# Side-chain edits in a minibinder for the ribonuclease P protein

The starting design was an 88-residue minibinder that lay against the protein component of ribonuclease P from Bacillota, using two helices and the edge of a strand. All structures and outcomes here were computed rather than measured, with each effect judged by comparing predicted interfaces.

Target sequence: MRKSLRLTKNLEFINVYKSGRRFTNPFFTMYAKKNELGYSRLGVSVSKKVGNSVVRNKIKRRIKEIFRINYDFIKDGWDIVFSVKPPAAKLDYGSIEREIITLLKRGRIYSDKKVYNFNDTVL

Starting binder: MSLEEFLNELVDQYDLSEFDDLVQLLIIVHRYEKAGNLEAAKTLAQILKERYENSDAHVELSYGEGGDDYEISFKRIAEIVLEELNKQ

Modelled complex:
Amino acid sequence: MRKSLRLTKNLEFINVYKSGRRFTNPFFTMYAKKNELGYSRLGVSVSKKVGNSVVRNKIKRRIKEIFRINYDFIKDGWDIVFSVKPPAAKLDYGSIEREIITLLKRGRIYSDKKVYNFNDTVL
Amino acid sequence: MSLEEFLNELVDQYDLSEFDDLVQLLIIVHRYEKAGNLEAAKTLAQILKERYENSDAHVELSYGEGGDDYEISFKRIAEIVLEELNKQ
Repeated sequence: MRKSLRLTKNLEFINVYKSGRRFTNPFFTMYAKKNELGYSRLGVSVSKKVGNSVVRNKIKRRIKEIFRINYDFIKDGWDIVFSVKPPAAKLDYGSIEREIITLLKRGRIYSDKKVYNFNDTVL
Repeated sequence: MSLEEFLNELVDQYDLSEFDDLVQLLIIVHRYEKAGNLEAAKTLAQILKERYENSDAHVELSYGEGGDDYEISFKRIAEIVLEELNKQ
């Protein structure tokens, strides 16, 4: 990635926490900000306090999969970062999914309808 | 107490290995900036940059478009914030 393109992406990421919205529960914090891209992007932060690299990579992979599988329910045009807290290390997949979706709903980024992610020009 | 001493004591109240704590400190930087106190904003950002000099703390980013994963260190986040403040 060219330095100028990487800097632009890093500035966009930094603006998520600086001027975005924040939602938290015992397992995760979600930072979210509207973007101008017409699609949503995911960031995941996992501190070493969550566990060893196997535990951290497993949680990261599960959050990425939950995001991908639910993408049709996630509104377009959001930059979303999940910060993983140590208690999340003990959650099973279904519990992680439930907590992630609950945060997306609190942020009004999640819909119960399968619309809009297929054709953002309708909006 | 000097501004630098005060801000170092403020930072000491946080766990800098935690992303949420870094975010709270960056919100304080932004509040100083919005209030027009660029000296305090820059001083706090500089302290954070220095505190992270030898840290491996980072955020792992995944952008669905394009698919590539990468990471940004907490040090690099603090550097970018200070660089943006210095443009004012």

On the binder's second helix, Phe19, Val23 and Leu26 covered a patch around target Tyr17 and Tyr31. Its fourth helix laid Ile77 and Ile80 against target Ile14. Its first strand and the following loop made backbone hydrogen bonds to target Val44 and Leu42, while acidic side chains paired with target lysines. Each mutant was built on the best design so far, called the reference, and compared with it.

## 1. Ile27Arg

For the Ile27Arg mutant, predicted binding improved greatly. The isoleucine, on the second helix, had only grazed target Tyr17. Arginine hydrogen-bonded to the backbone of target Tyr17 and Gly20 and rested against Lys18 and Arg22. A target helix ends here, and its exposed carbonyls probably suit a long, positively charged hydrogen-bond donor. The binder also shifted, trading several contacts elsewhere, and this mutant became the reference.

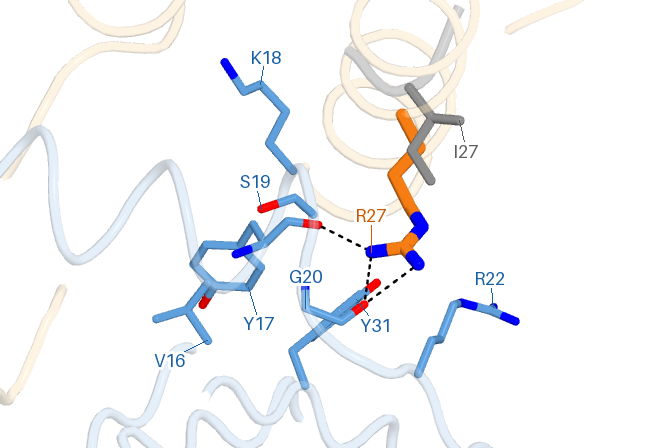
Ile27Arg, with the old side chain in gray, the new one in orange, and target residues including Tyr17, Lys18, Gly20 and Arg22 in blue. Here and below, any dashes link polar atoms that lie close in one sampled model; the text follows the consensus of the predictions, so the two can differ.

## 2. Leu26Glu

The predicted change for Leu26Glu was a decrease in binding. Both side chains merely brushed target Lys18 from the second helix, so the new charge found no salt bridge. The binder moved, gaining some contacts but losing others, including the bridge from its Glu33 to target Lys18. Leucine stayed.

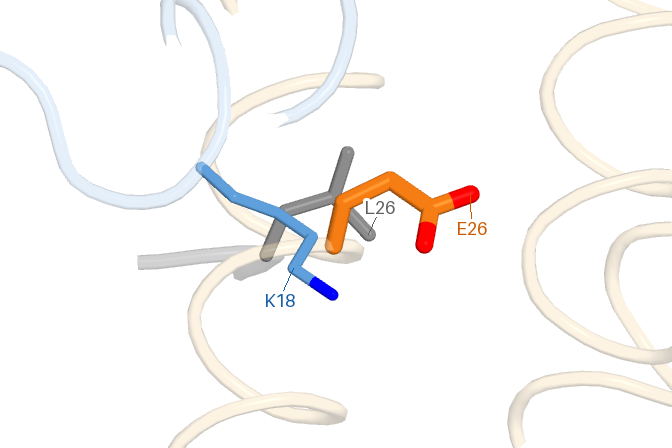
Leu26Glu beside target Lys18.

## 3. Ile77Tyr

With Ile77Tyr in place, the binder was predicted to hold the target more loosely. This fourth-helix position kept its contact with target Ile14 and added Tyr17, while binder Glu33 lost its bridge to target Lys18. The ring may have been too bulky for a space that suited isoleucine, and the edit was dropped.

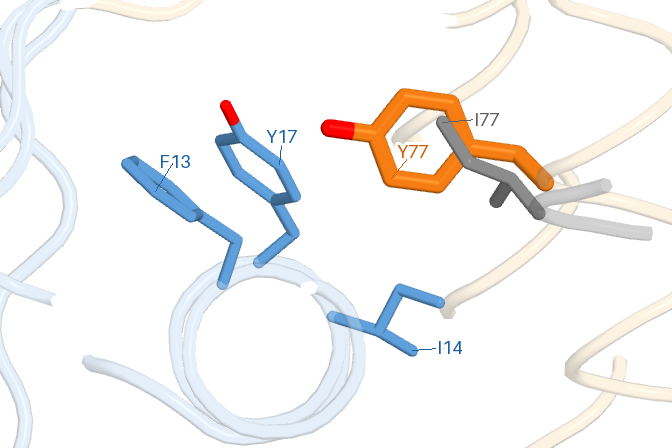
Ile77Tyr with target Phe13, Ile14 and Tyr17.

## 4. Ile80Tyr

Swapped into the reference, Ile80Tyr impaired modelled binding. One turn along the same helix, isoleucine had nestled among target Leu7, Asn10 and Ile14. Tyrosine touched Leu11 and Ile14 instead, suggesting that it could not settle into the same recess. The reference kept Ile80.

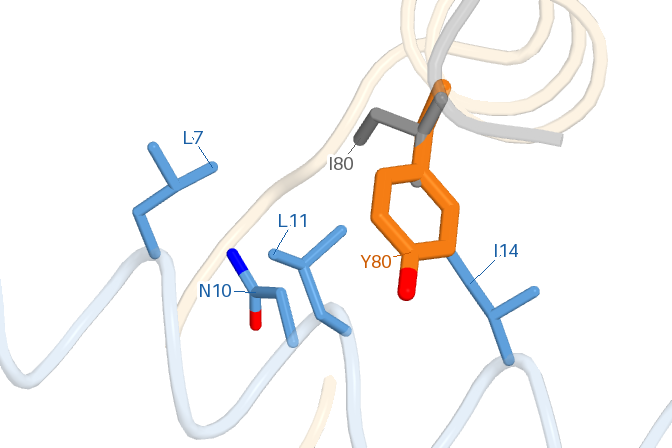
Ile80Tyr among target Leu7, Asn10, Leu11 and Ile14.

## 5. Phe19Leu

Introducing Phe19Leu decreased the binder's predicted affinity. Leucine preserved this second-helix position's contacts with target Tyr17 and Ser45 and even added Ser83, so the contacts do not explain the decline. The edit was set aside.

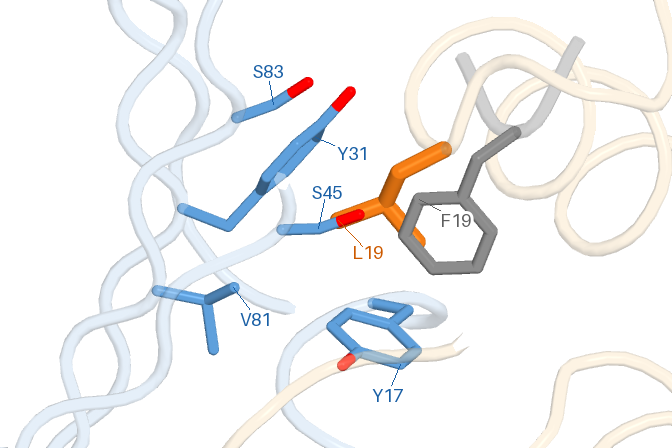
Phe19Leu with target Tyr17, Tyr31, Ser45, Val81 and Ser83.

## 6. Ala57Leu

For the Ala57Leu mutant, computed binding stayed about the same. Neither residue made a lasting contact with the target from this loop, so the extra hydrophobic surface presumably had nothing to cover. Alanine remained.

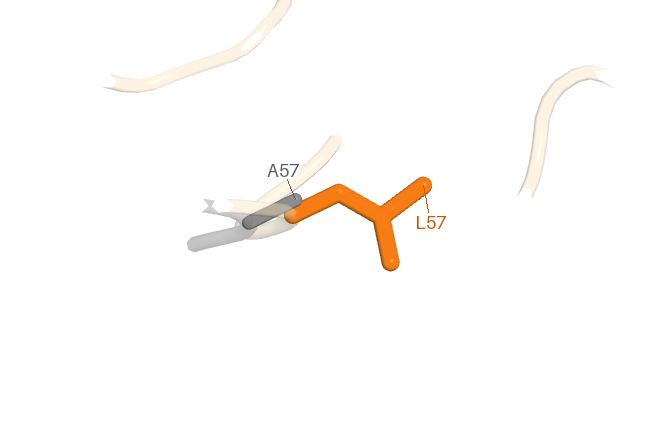
Ala57Leu, with no target residue near enough to be drawn.

## 7. Glu84Leu

The prediction for Glu84Leu was weaker binding. Both residues lay against target Leu11 from the fourth helix, so the greasier side chain gained no new partner. Binder Glu33 again lost its bridge to target Lys18, which may have contributed. Glutamate was retained.

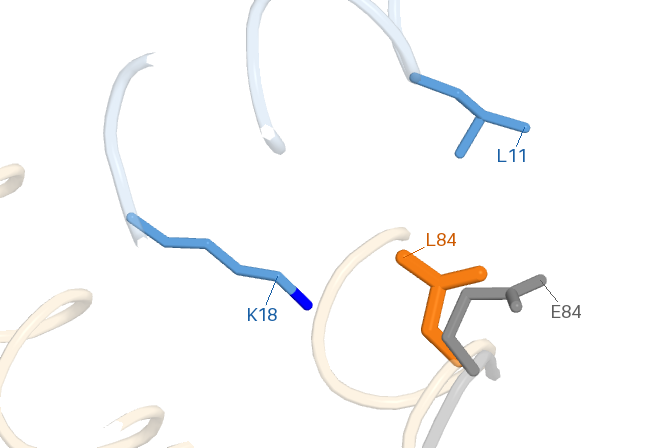
Glu84Leu near target Leu11 and Lys18.

## 8. Phe19Met

Carrying Phe19Met, the binder was expected to bind about as before. Methionine kept the contact with target Tyr17 and gave up Ser45, while binder Tyr70 came to touch target Phe13. A flexible, unbranched chain may stand in for the ring more easily than branched leucine does. With no clear gain, Phe19 stayed.

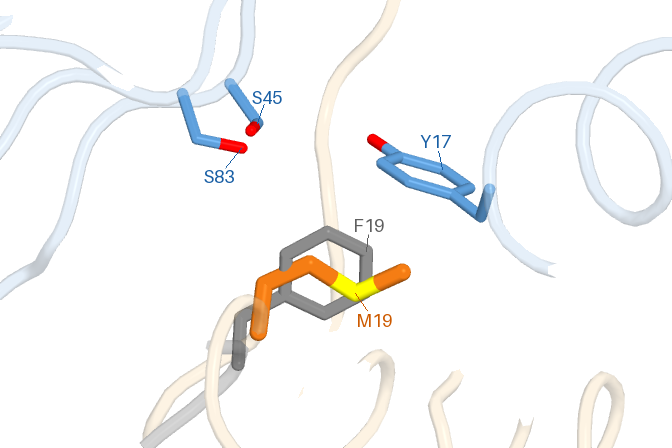
Phe19Met with target Tyr17, Ser45 and Ser83.

## 9. Arg27Ser

Placed in the reference, Arg27Ser severely impaired predicted binding. Serine only skimmed target Tyr17 and Lys18, and the hydrogen bonds to the backbone of Tyr17 and Gly20 disappeared. Polarity without reach was apparently not enough, and arginine was kept.

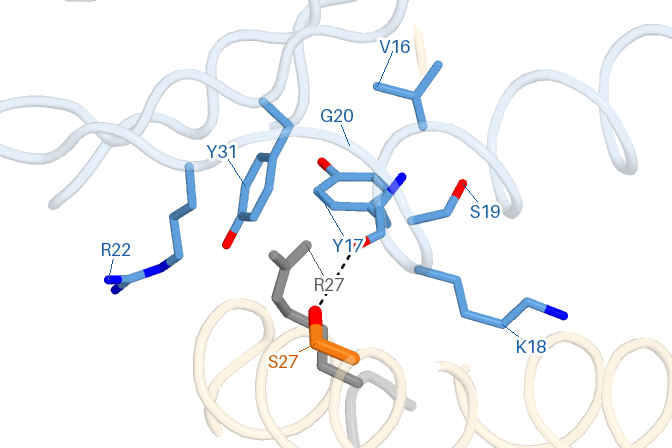
Arg27Ser facing target Tyr17, Lys18, Gly20 and Arg22.

## 10. Leu61Pro

Introducing Leu61Pro lowered the computed affinity. Leucine, on the first strand, had touched target Phe13 and Ser45, whereas proline reached only Phe13. Proline also lacks a backbone amide hydrogen and restricts the chain, probably a poor match for a strand that pairs with the target. Leucine stayed.

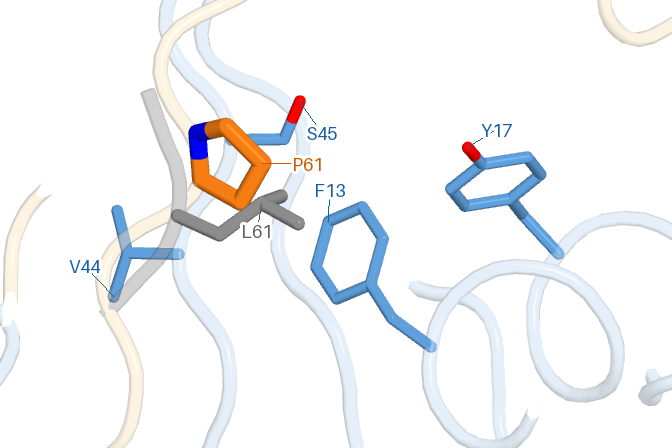
Leu61Pro with target Phe13, Tyr17, Val44 and Ser45.

## 11. Arg27His

For the Arg27His mutant, predicted binding deteriorated sharply. Histidine kept the hydrogen bond to the backbone of target Tyr17 and the contact with Lys18, but lost Gly20 and Arg22. Binder Ser62 also lost its backbone pairing with target Val44. As with isoleucine and serine, the side chain seemed too short to span the site, so Arg27 remained.

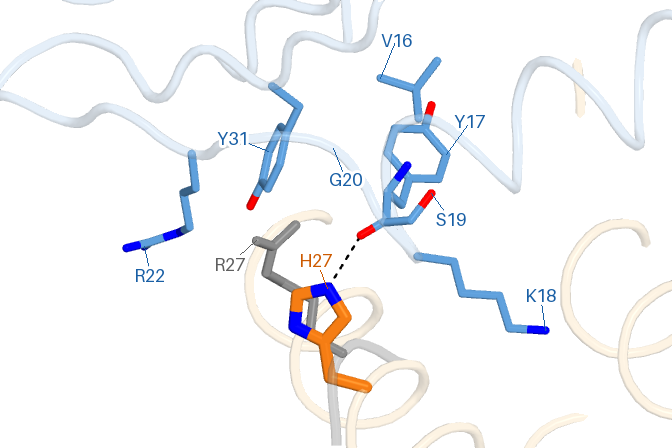
Arg27His facing target Tyr17, Lys18, Gly20 and Arg22.

## 12. Asp20Tyr/Glu84Phe

The computed effect of Asp20Tyr/Glu84Phe was a large decrease in binding. In the reference, binder Asp20 hydrogen-bonded to target Ser83, and binder Glu84 leaned on target Leu11. With aromatic rings replacing these acids on the second and fourth helices, the binder could not be placed reliably. There were thus no new contacts to interpret, and neither edit could be blamed alone. Both were discarded.

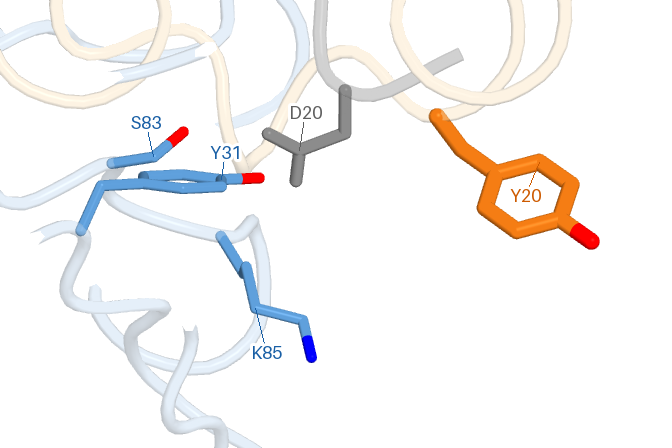
Asp20Tyr, overlaid on the reference's pose, with target Tyr31, Ser83 and Lys85.

## 13. Tyr63Gly

Once Tyr63Gly was made, the binder was predicted to grip the target more tightly. Tyrosine, in the loop after the first strand, had rested on target Lys9 and Phe13. Glycine made only glancing contacts, including with target Arg6, Leu42 and Gly43. Binder Glu71 gained a salt bridge to target Lys48, although binder Asp15, Phe19 and Asp20 each lost an interaction. Removing the ring and freeing the backbone may have let the loop settle more comfortably. This became the reference.

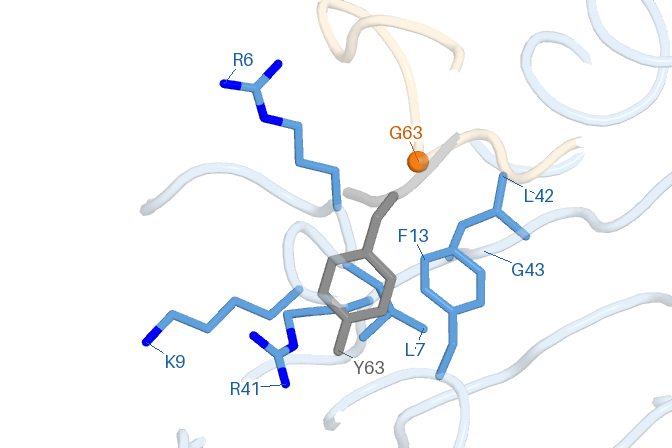
Tyr63Gly with target residues including Arg6, Lys9, Phe13, Leu42 and Gly43.

## 14. Asp20Asn

Swapped into the new reference, Asp20Asn did little to alter predicted binding. By now the aspartate formed a salt bridge with target Arg22 and a hydrogen bond to Tyr31. Asparagine lost both and only brushed the surface, suggesting that they were worth little overall. The reference was unchanged.

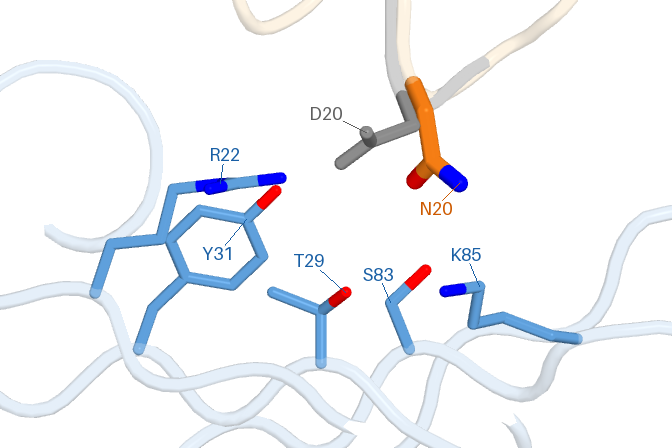
Asp20Asn with target Arg22, Thr29, Tyr31, Ser83 and Lys85.

## 15. Asp69Ser

Introducing Asp69Ser left the modelled affinity roughly unchanged. This loop residue exchanged salt bridges with target Lys60 and Lys64 for a hydrogen bond to Lys60. Water competes for surface charges, which may be why the exchange cost so little. Asp69 stayed.

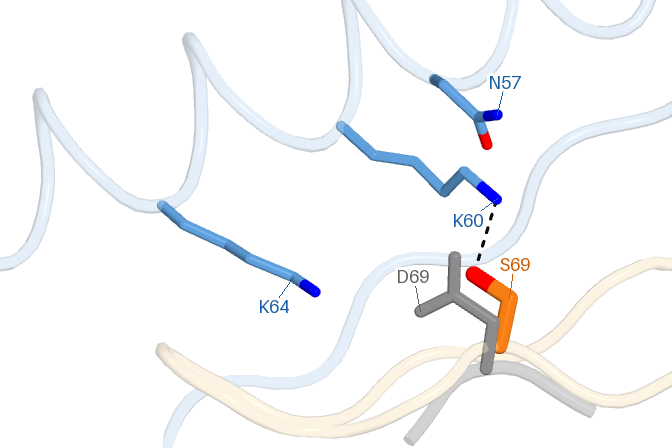
Asp69Ser near target Asn57, Lys60 and Lys64.

## 16. Ser17Ala/Asp20Ser

For the Ser17Ala/Asp20Ser mutant, predicted binding improved. The binder's loop residue Ser17 had hydrogen-bonded to target Lys49, and its Asp20 had engaged target Arg22 and Tyr31. Neither replacement kept a persistent contact, while binder Ser62 gained packing against target Val44. Shedding these polar interactions may have eased the fit, but the contacts offer no clear explanation, and neither edit was tested alone. Both were carried forward.

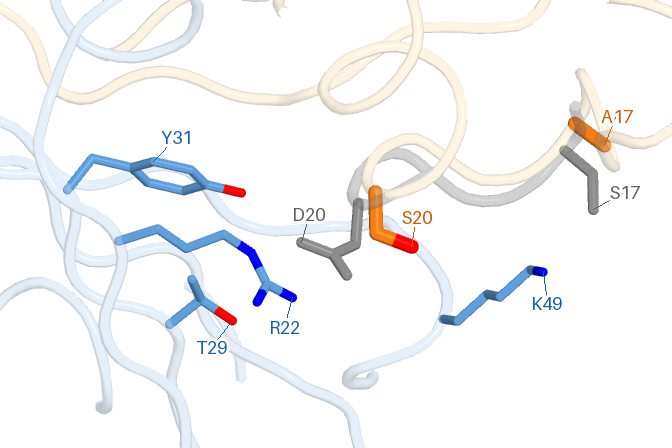
Ser17Ala/Asp20Ser with target Arg22, Thr29, Tyr31 and Lys49.

## What this target wants from a binder

The best design was Ser17Ala/Asp20Ser/Ile27Arg/Tyr63Gly. It had a confidently modelled interface and was predicted to bind far better than the start.

Final binder: MSLEEFLNELVDQYDLAEFSDLVQLLRIVHRYEKAGNLEAAKTLAQILKERYENSDAHVELSGGEGGDDYEISFKRIAEIVLEELNKQ

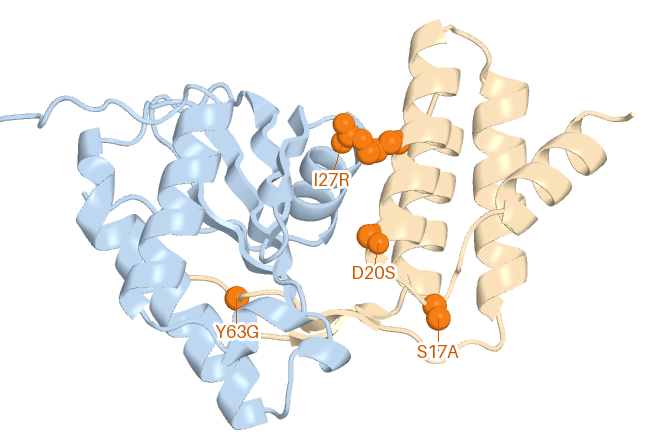
The final complex, with the target in pale blue, the binder in pale orange, and side chains that differ from the start as orange spheres.

Above all, the predictions favor arginine at binder position 27, long enough to donate hydrogen bonds to the backbone of both target Tyr17 and Gly20. Isoleucine, serine and histidine fell far short. Nearby, binder position 19 is better served by phenylalanine or methionine than by leucine against target Tyr17. On the fourth helix, positions 77 and 80 favor isoleucine over tyrosine against target Ile14.

The predictions also favor an intact strand edge. In the final design, binder Glu60 and Ser62 paired with the backbone of target Val46 and Val44, and binder Leu61 covered target Phe13. Glycine was preferred to tyrosine at binder position 63, where its backbone ended up hydrogen-bonded to target Arg6.

Acidic side chains complemented this lysine-rich surface, but not every salt bridge mattered: those of binder Asp20 and Asp69 were dispensable, and small, uncharged residues at 17 and 20 did well together. The predictions argue against proline at 61, glutamate at 26, leucine at 84, and aromatic rings at 20 and 84 in combination.